Tracing mutations in an antibody Fv against a Paenibacillus phage protein

The target was a phage protein from Paenibacillus, or possibly one domain of it: MGKLTDLDEAIFDYEGEHGRIPEKVIVSIKYFNELIKDPKARQAVILSHDGSLTIMGIPCEKKPKQTEDYIFE

The starting Fv, with its heavy (H:) and light (L:) chains each numbered sequentially: VH: EVQLQQSGGELAKPGASVKMSCKSSGYGFEFRQMHWAKQAAGAGLEWIGYINPLNGATAYNAAFKGKATLAADKSSSTAYMAAAALTSEDSAVYYCARFQLAASGYWGQGTTLTVSS VL: DVLMTQAPLTLPVSLGDQASISCRSSQAVIDDDGNTLLEWYLQKPGQSPALLIYKASKRHSGVPDRFSGSGSGTDFTLKISRVEAEDLGVYYCFQKAHVPLTFGGGTKLEIK

Computed backbone of the complex, before any changes:
Amino acid sequence: MGKLTDLDEAIFDYEGEHGRIPEKVIVSIKYFNELIKDPKARQAVILSHDGSLTIMGIPCEKKPKQTEDYIFE
Amino acid sequence: EVQLQQSGGELAKPGASVKMSCKSSGYGFEFRQMHWAKQAAGAGLEWIGYINPLNGATAYNAAFKGKATLAADKSSSTAYMAAAALTSEDSAVYYCARFQLAASGYWGQGTTLTVSS
Amino acid sequence: DVLMTQAPLTLPVSLGDQASISCRSSQAVIDDDGNTLLEWYLQKPGQSPALLIYKASKRHSGVPDRFSGSGSGTDFTLKISRVEAEDLGVYYCFQKAHVPLTFGGGTKLEIK
Repeated sequence: MGKLTDLDEAIFDYEGEHGRIPEKVIVSIKYFNELIKDPKARQAVILSHDGSLTIMGIPCEKKPKQTEDYIFE
Repeated sequence: EVQLQQSGGELAKPGASVKMSCKSSGYGFEFRQMHWAKQAAGAGLEWIGYINPLNGATAYNAAFKGKATLAADKSSSTAYMAAAALTSEDSAVYYCARFQLAASGYWGQGTTLTVSS
Repeated sequence: DVLMTQAPLTLPVSLGDQASISCRSSQAVIDDDGNTLLEWYLQKPGQSPALLIYKASKRHSGVPDRFSGSGSGTDFTLKISRVEAEDLGVYYCFQKAHVPLTFGGGTKLEIK
């Protein structure tokens, strides 16, 4: 429920600091799996046929051993 | 960078309709709600409503139901607000703003509507 | 509708003074996740509103630390520790927890 809001806020903060949206969001497997339990978050996630993934229009990668919920590039 | 650029000022006669635009760039247009607000001269801000460009869903302040109509065109990353049956009370600056779940940090420059009697 | 009441309506100050602006909501402005969805804006003449504070107490990027927001439930405060000339204008509180979204009536910060 709050996981999409937390990510959205982090993107907003990134935008203010960098003057642009992140070029990539790198998420842990655990965070991603919890995020997509929320129907609102699923609407923001697009998985393309070629396996590429976006969230809120930002390219997204899942990183199996990442400890942080998300990292921006 | 995130930018919201609104269409130019409008001069209208009473009873006419107007359609103004808000072109966005620098983010995934369909993934953020677009909100609209009115500010009459010397007055405070009044929320009009929003549109979700992903699915077209809208919500309106009851004060603007029947007055304002919101639309979005994903292909051009542009939101629109139309106002009908104009009166002098509709004269104001109209803002679009990209709202997020936690914050509301990006506003257009405003479109001035003048309804001359 | 949630009524947002600001006080004072006009706040005359000298440069360097502390300023304090209150905002009271007619009901709690908390979403289903417990977030307080209260924002503060500064609008200078001829400009769009500029976000200062979101979630009641978080400064937007680039906002000087002399601005601070506090409060919860229905009572909120914006403080400016040392007013500078660029801080002059009209301040609005804004709730986005309940439709219709509503603004306070504004507080004009001006030089006395």

All structures and binding outcomes here came from computation, and none was measured in an experiment.

The first trial, H:G28P, was predicted to be beneficial. H:Gly28, in CDR-H1, had made no lasting contact, whereas proline rested against the target's loop residues Ile21 and Gly57 (target residues carry no prefix). Nearby, H:Arg32 gained contact with Met56. Proline offers a compact nonpolar ring and restricts the backbone, and either property may have suited this greasy patch. The mutant became the current lead.

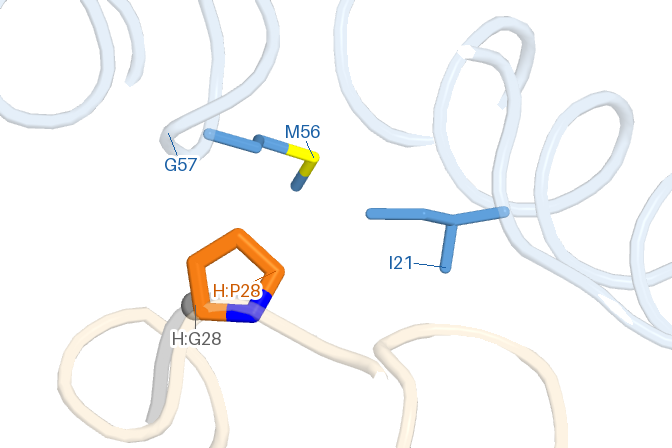
H:G28P beside Ile21, Met56 and Gly57, with the old side chain in gray, the new one in orange and target residues in blue. These views use one predicted model apiece and draw its polar contacts as dashes; the description keeps to bonds found in a majority of the models.

Trial 2 combined H:Q100N/H:L101W/L:H60A and was predicted to be neutral. In CDR-H3, H:Asn100 reproduced the glutamine's hydrogen bond to Asp8 and its contact with Asp8 and Phe12. H:Trp101 touched Met1 instead of Leu4, but kept the leucine's packing on Thr5 and Asp8 and its backbone hydrogen bond to Asp8. In CDR-L2, alanine gave up the contact L:His60 had made with Phe12. The similar chemistry of the heavy-chain replacements may explain the tolerance, although gains and losses could have cancelled. The current lead stayed.

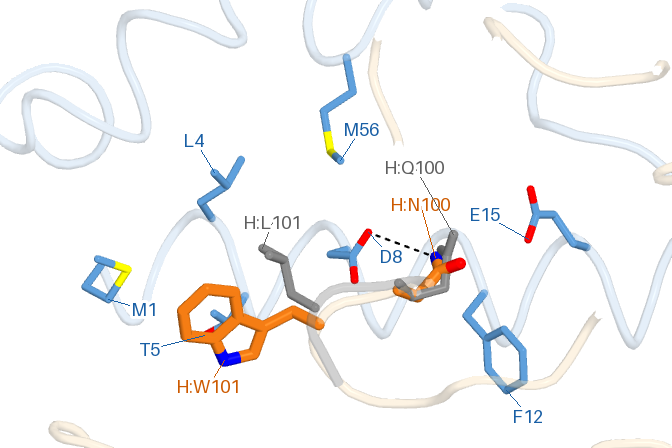
H:Q100N/H:L101W with target residues including Met1, Leu4, Thr5, Asp8 and Phe12.

With H:G105K in trial 3, predicted affinity was lower. The CDR-H3 glycine had only grazed Phe12, and lysine now lay against it. However, H:Tyr106 lost its own contact with that ring, H:Gln100 its hydrogen bond to Asp8, and H:Arg32 its contact with Met56. A long side chain probably crowded its neighbors, a cost that new contacts with Glu9 and Glu15 did not repay. Glycine was retained.

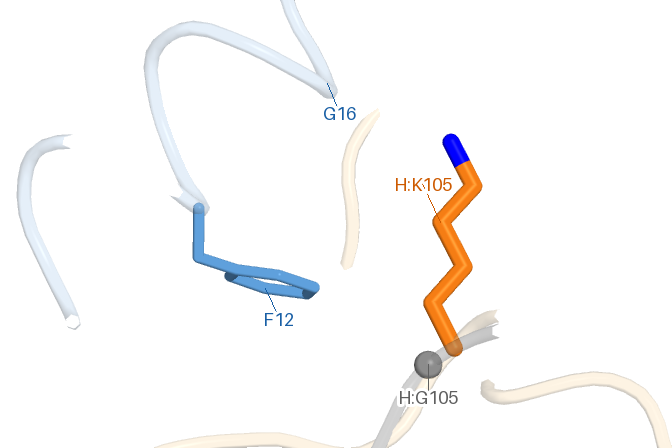
H:G105K near Phe12 and Gly16.

Trial 4 introduced L:N35Y, and predicted affinity was higher. The asparagine in CDR-L1 had hardly reached Thr5. Tyrosine packed against it and formed hydrogen bonds with Asp6 and the backbone of Gly2, while L:Asp33 also came to rest on Gly2. A long ring tipped with a hydroxyl seemed well matched to the start of the target's helix, despite some lost CDR-L2 contacts with Glu9 and Gly16. The mutation joined H:G28P in the current lead.

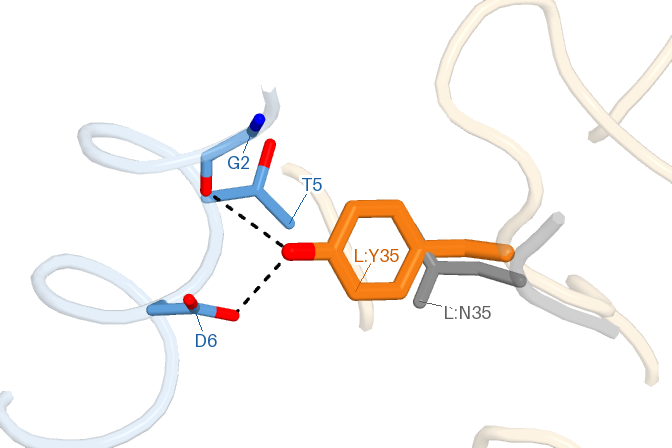
L:N35Y with Gly2, Thr5 and Asp6.

H:P28H/L:Y35D/L:H60F, in trial 5, was predicted to be strongly deleterious. H:His28 stayed on Gly57 and hydrogen-bonded to its backbone but left Ile21, and H:Phe31 lost Ile46. L:Asp35 merely brushed Thr5, forfeited the tyrosine's hydrogen bonds and brought negative charge toward an acidic helix. L:Phe60 contacted Phe12 as histidine had. Undoing both earlier gains was the likely cause, though the mutations could not be judged separately. None was kept.

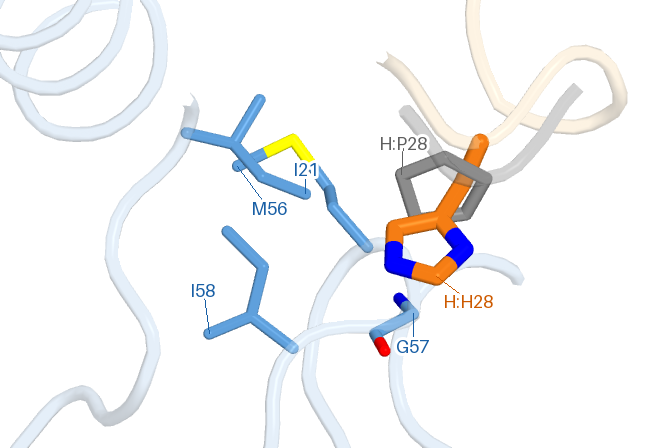
H:P28H with Ile21, Met56, Gly57 and Ile58.

In trial 6, H:L54T/H:L101H/L:Y54D gave a much lower predicted affinity. In CDR-H2, threonine lost the leucine's contact with Gln43. H:His101 held only Thr5, without the packing on Leu4 and Asp8 or the backbone hydrogen bond. The framework residue L:Tyr54 had covered Glu9 and Phe12 and hydrogen-bonded to Asp13, and aspartate replaced all this with a like charge close to Glu9. Lost packing and repulsion plausibly both contributed, and the current lead was unchanged.

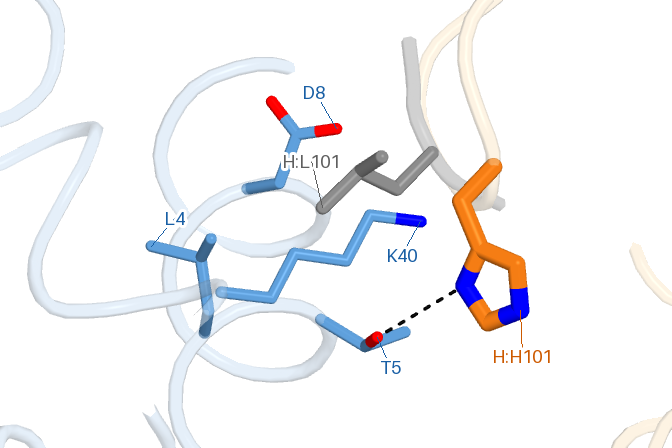
H:L101H with Leu4, Thr5, Asp8 and Lys40.

The mutation in trial 7, H:R32Y, was predicted to be neutral. Tyrosine preserved the arginine's contact with Met56 but could not make its salt bridge to Asp8. Elsewhere, L:Asp31 gained a salt bridge to Lys40. Either the original charge pair contributed little or such adjustments made up for it. Arginine stayed in place.

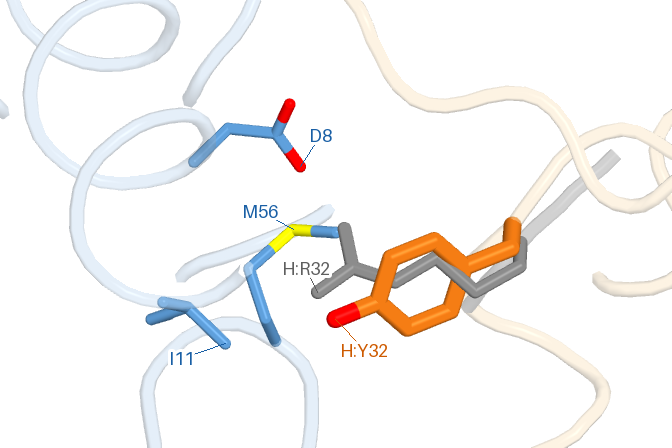
H:R32Y with Asp8, Ile11 and Met56.

Predicted affinity was lower for H:G26D in trial 8. This CDR-H1 glycine had been only in glancing contact with Ile21. Aspartate put a negative charge near Glu15, which lost its salt bridge to H:Arg98, and H:Pro28 slipped off Ile21. Repulsion was a reasonable explanation, though losing glycine's backbone freedom may also have mattered. The mutation was dropped.

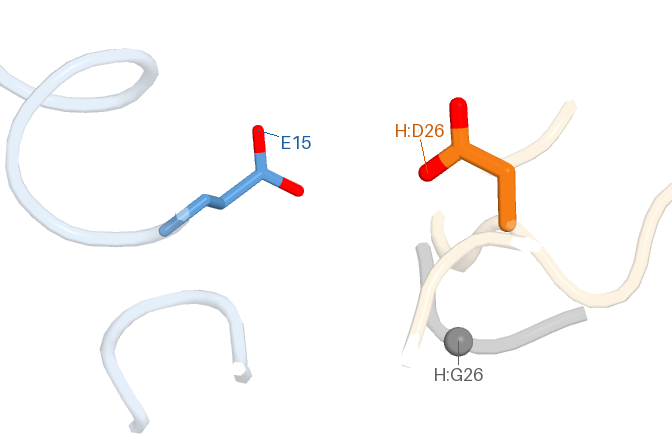
H:G26D and the target's Glu15.

Trial 9 tested H:Q33E, which left predicted affinity about the same. Neither glutamine nor glutamate at this CDR-H1 position made sustained contact with the target. The added charge was presumably too far from the acidic surface to matter, and the current lead stood.

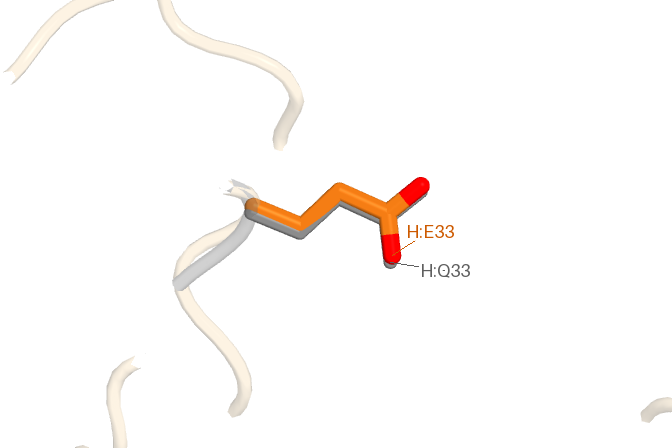
H:Q33E, with no target residue close enough to draw.

Trial 10 brought together H:G26N/H:L101R/L:Y35K and was predicted to be strongly deleterious. H:Asn26 found no stable partner. H:Arg101 and L:Lys35 each formed a salt bridge with Glu9, but gave up the leucine's contacts with Leu4, Thr5 and Asp8 and the tyrosine's with Gly2, Thr5 and Asp6. The H:Arg98 bridge to Glu15 and the L:Asp33 bridge to Lys40 also disappeared. Although no single mutation could be blamed, complementary charge appeared to be a poor substitute for close fit. The set was discarded.

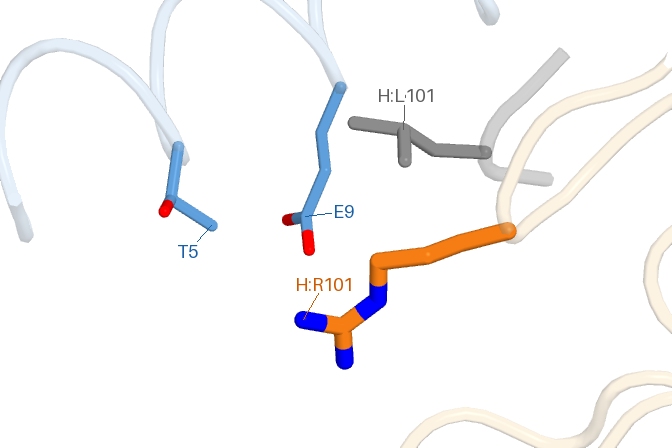
H:L101R with Thr5 and Glu9, shown with the old binder laid onto the new pose.

In trial 11, L:L101P was predicted to be neutral. This CDR-L3 position had no persistent target contact as leucine or proline, which probably explains why losing the L:Asp33 contact with Gly2 was the only notable change. The current lead kept its leucine.

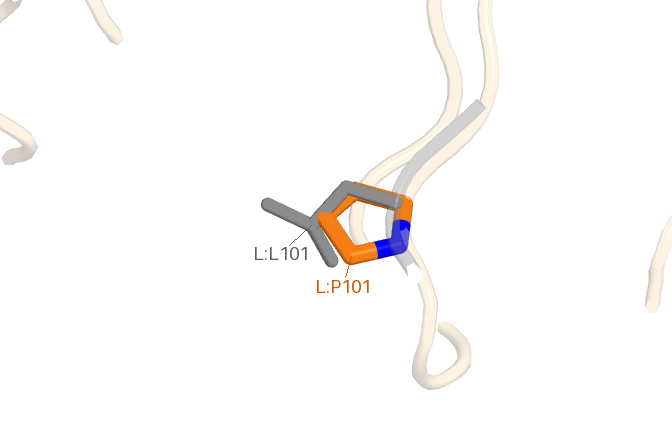
L:L101P, with no target residue near enough to show.

L:K55R followed in trial 12, with essentially unchanged predicted affinity. Like the lysine in CDR-L2, arginine lay against Glu9 and formed a salt bridge with it. Neighboring L:Lys58 gained packing on Glu9 and lost a bridge to Asp13. Either long, positive side chain seemed able to do the job, and lysine remained.

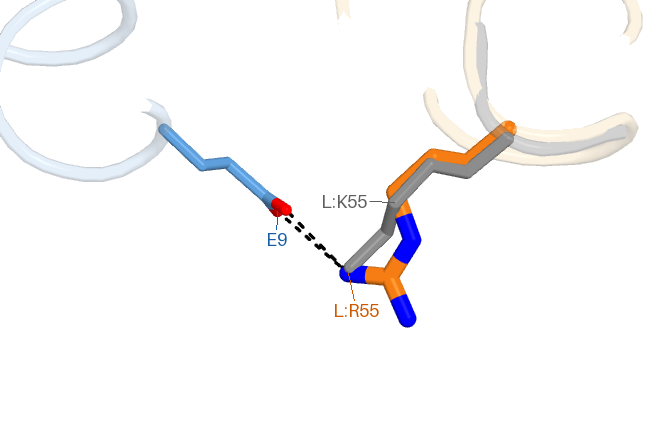
L:K55R beside Glu9.

For H:Q100S/L:V99L/L:L101P in trial 13, predicted affinity was higher. Serine only skimmed Asp8 and Phe12, giving up the glutamine's packing and its hydrogen bond to Asp8. Neither CDR-L3 position engaged the target before or after. H:Ala102 gained contact with Glu9 and L:Ser61 a hydrogen bond to the Gly16 backbone, while H:Tyr106 lost its hydrogen bond to Glu15. The same shifts had accompanied a neutral result in trial 7, so the contacts did not explain the gain. Since L:L101P alone had been neutral, one of the other mutations or the combination was probably responsible. All three entered the current lead.

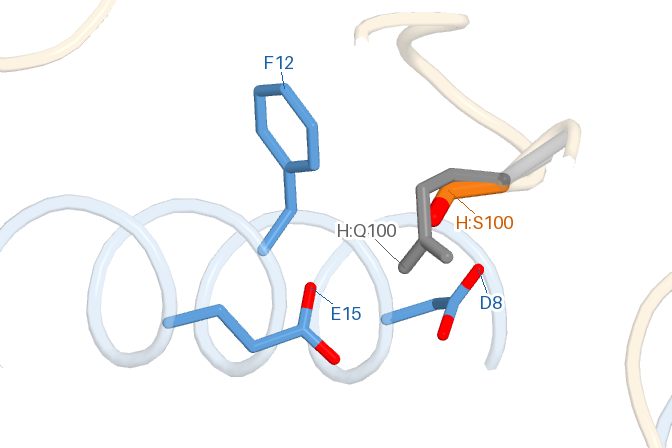
H:Q100S with Asp8, Phe12 and Glu15.

Trial 14, H:F31L/H:S100Y/L:K58N, produced a far lower predicted affinity. In CDR-H1, H:Phe31 had spanned Ala44, Ile46, Met56 and Gly57, while the smaller leucine reached only Met56 and Gly57. L:Asn58 reduced the lysine's salt bridge with Glu9 to a hydrogen bond. H:Tyr100 added packing on Asp8, Ile11 and Phe12 and a hydrogen bond to Glu15. Those additions may have been outweighed by the losses, or the bulky ring may itself have fitted poorly. The current lead was retained.

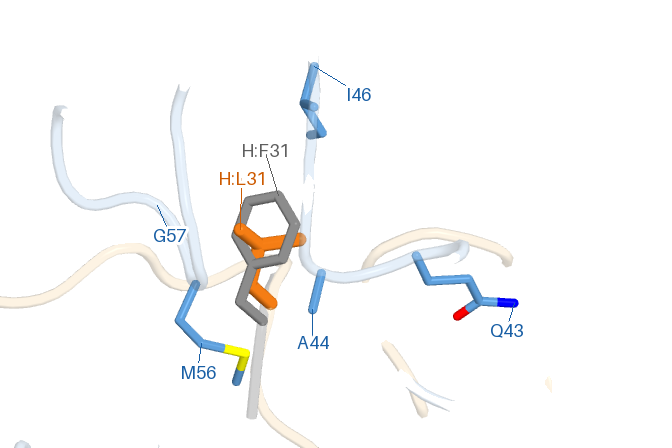
H:F31L with Gln43, Ala44, Ile46, Met56 and Gly57.

H:N55T, in trial 15, was predicted to be neutral. Asparagine and threonine both sat at the fringe of Gln43, so exchanging small polar residues at this CDR-H2 position apparently changed little. It was not adopted.

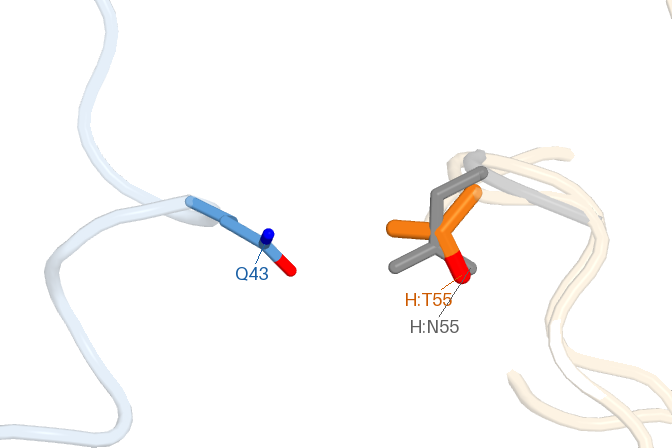
H:N55T near Gln43.

The best design overall came from trial 13 and carried H:G28P/H:Q100S/L:N35Y/L:V99L/L:L101P. Its predicted affinity was much higher than that of the starting Fv, and its interface was modelled with confidence.

Its sequence was: VH: EVQLQQSGGELAKPGASVKMSCKSSGYPFEFRQMHWAKQAAGAGLEWIGYINPLNGATAYNAAFKGKATLAADKSSSTAYMAAAALTSEDSAVYYCARFSLAASGYWGQGTTLTVSS VL: DVLMTQAPLTLPVSLGDQASISCRSSQAVIDDDGYTLLEWYLQKPGQSPALLIYKASKRHSGVPDRFSGSGSGTDFTLKISRVEAEDLGVYYCFQKAHLPPTFGGGTKLEIK

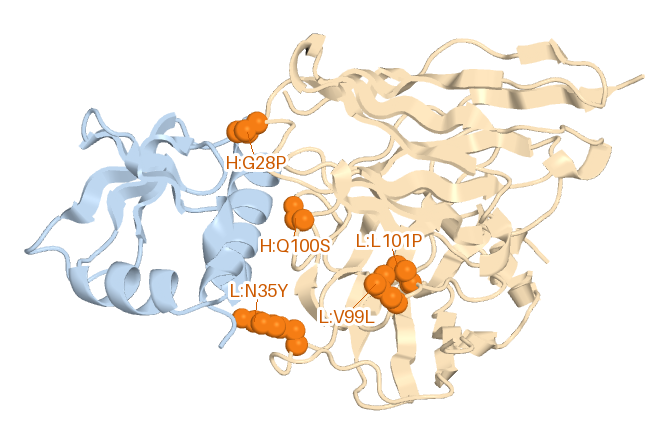
The whole final complex, with the target in pale blue, the binder in pale orange and side chains that differ from the start as orange spheres.

For this target, the predictions favored close packing on an acidic helix and a neighboring nonpolar patch. The clearest gains were a proline at H:28 against Ile21 and Gly57, and a tyrosine at L:35 reaching Gly2, Thr5 and Asp6. The favored designs also kept an aromatic ring at H:31 across Ala44, Ile46 and Met56, and a large hydrophobic residue at H:101 on Thr5 and Asp8, although these positions were varied only in combinations. Phe12 was enclosed by H:Ala103, H:Tyr106, L:Leu51, L:Tyr54 and L:His60, with glycine preferred over lysine at H:105 and a small serine sufficient at H:100.

Positive side chains suited H:98, opposite Glu15, and L:55 and L:58, opposite Glu9, whereas the charge at H:32 appeared dispensable. The predictions argued against acidic residues close to Glu9 or Glu15, against crowding the residues around Phe12, and against trading well-seated hydrophobic or aromatic side chains for extra salt bridges.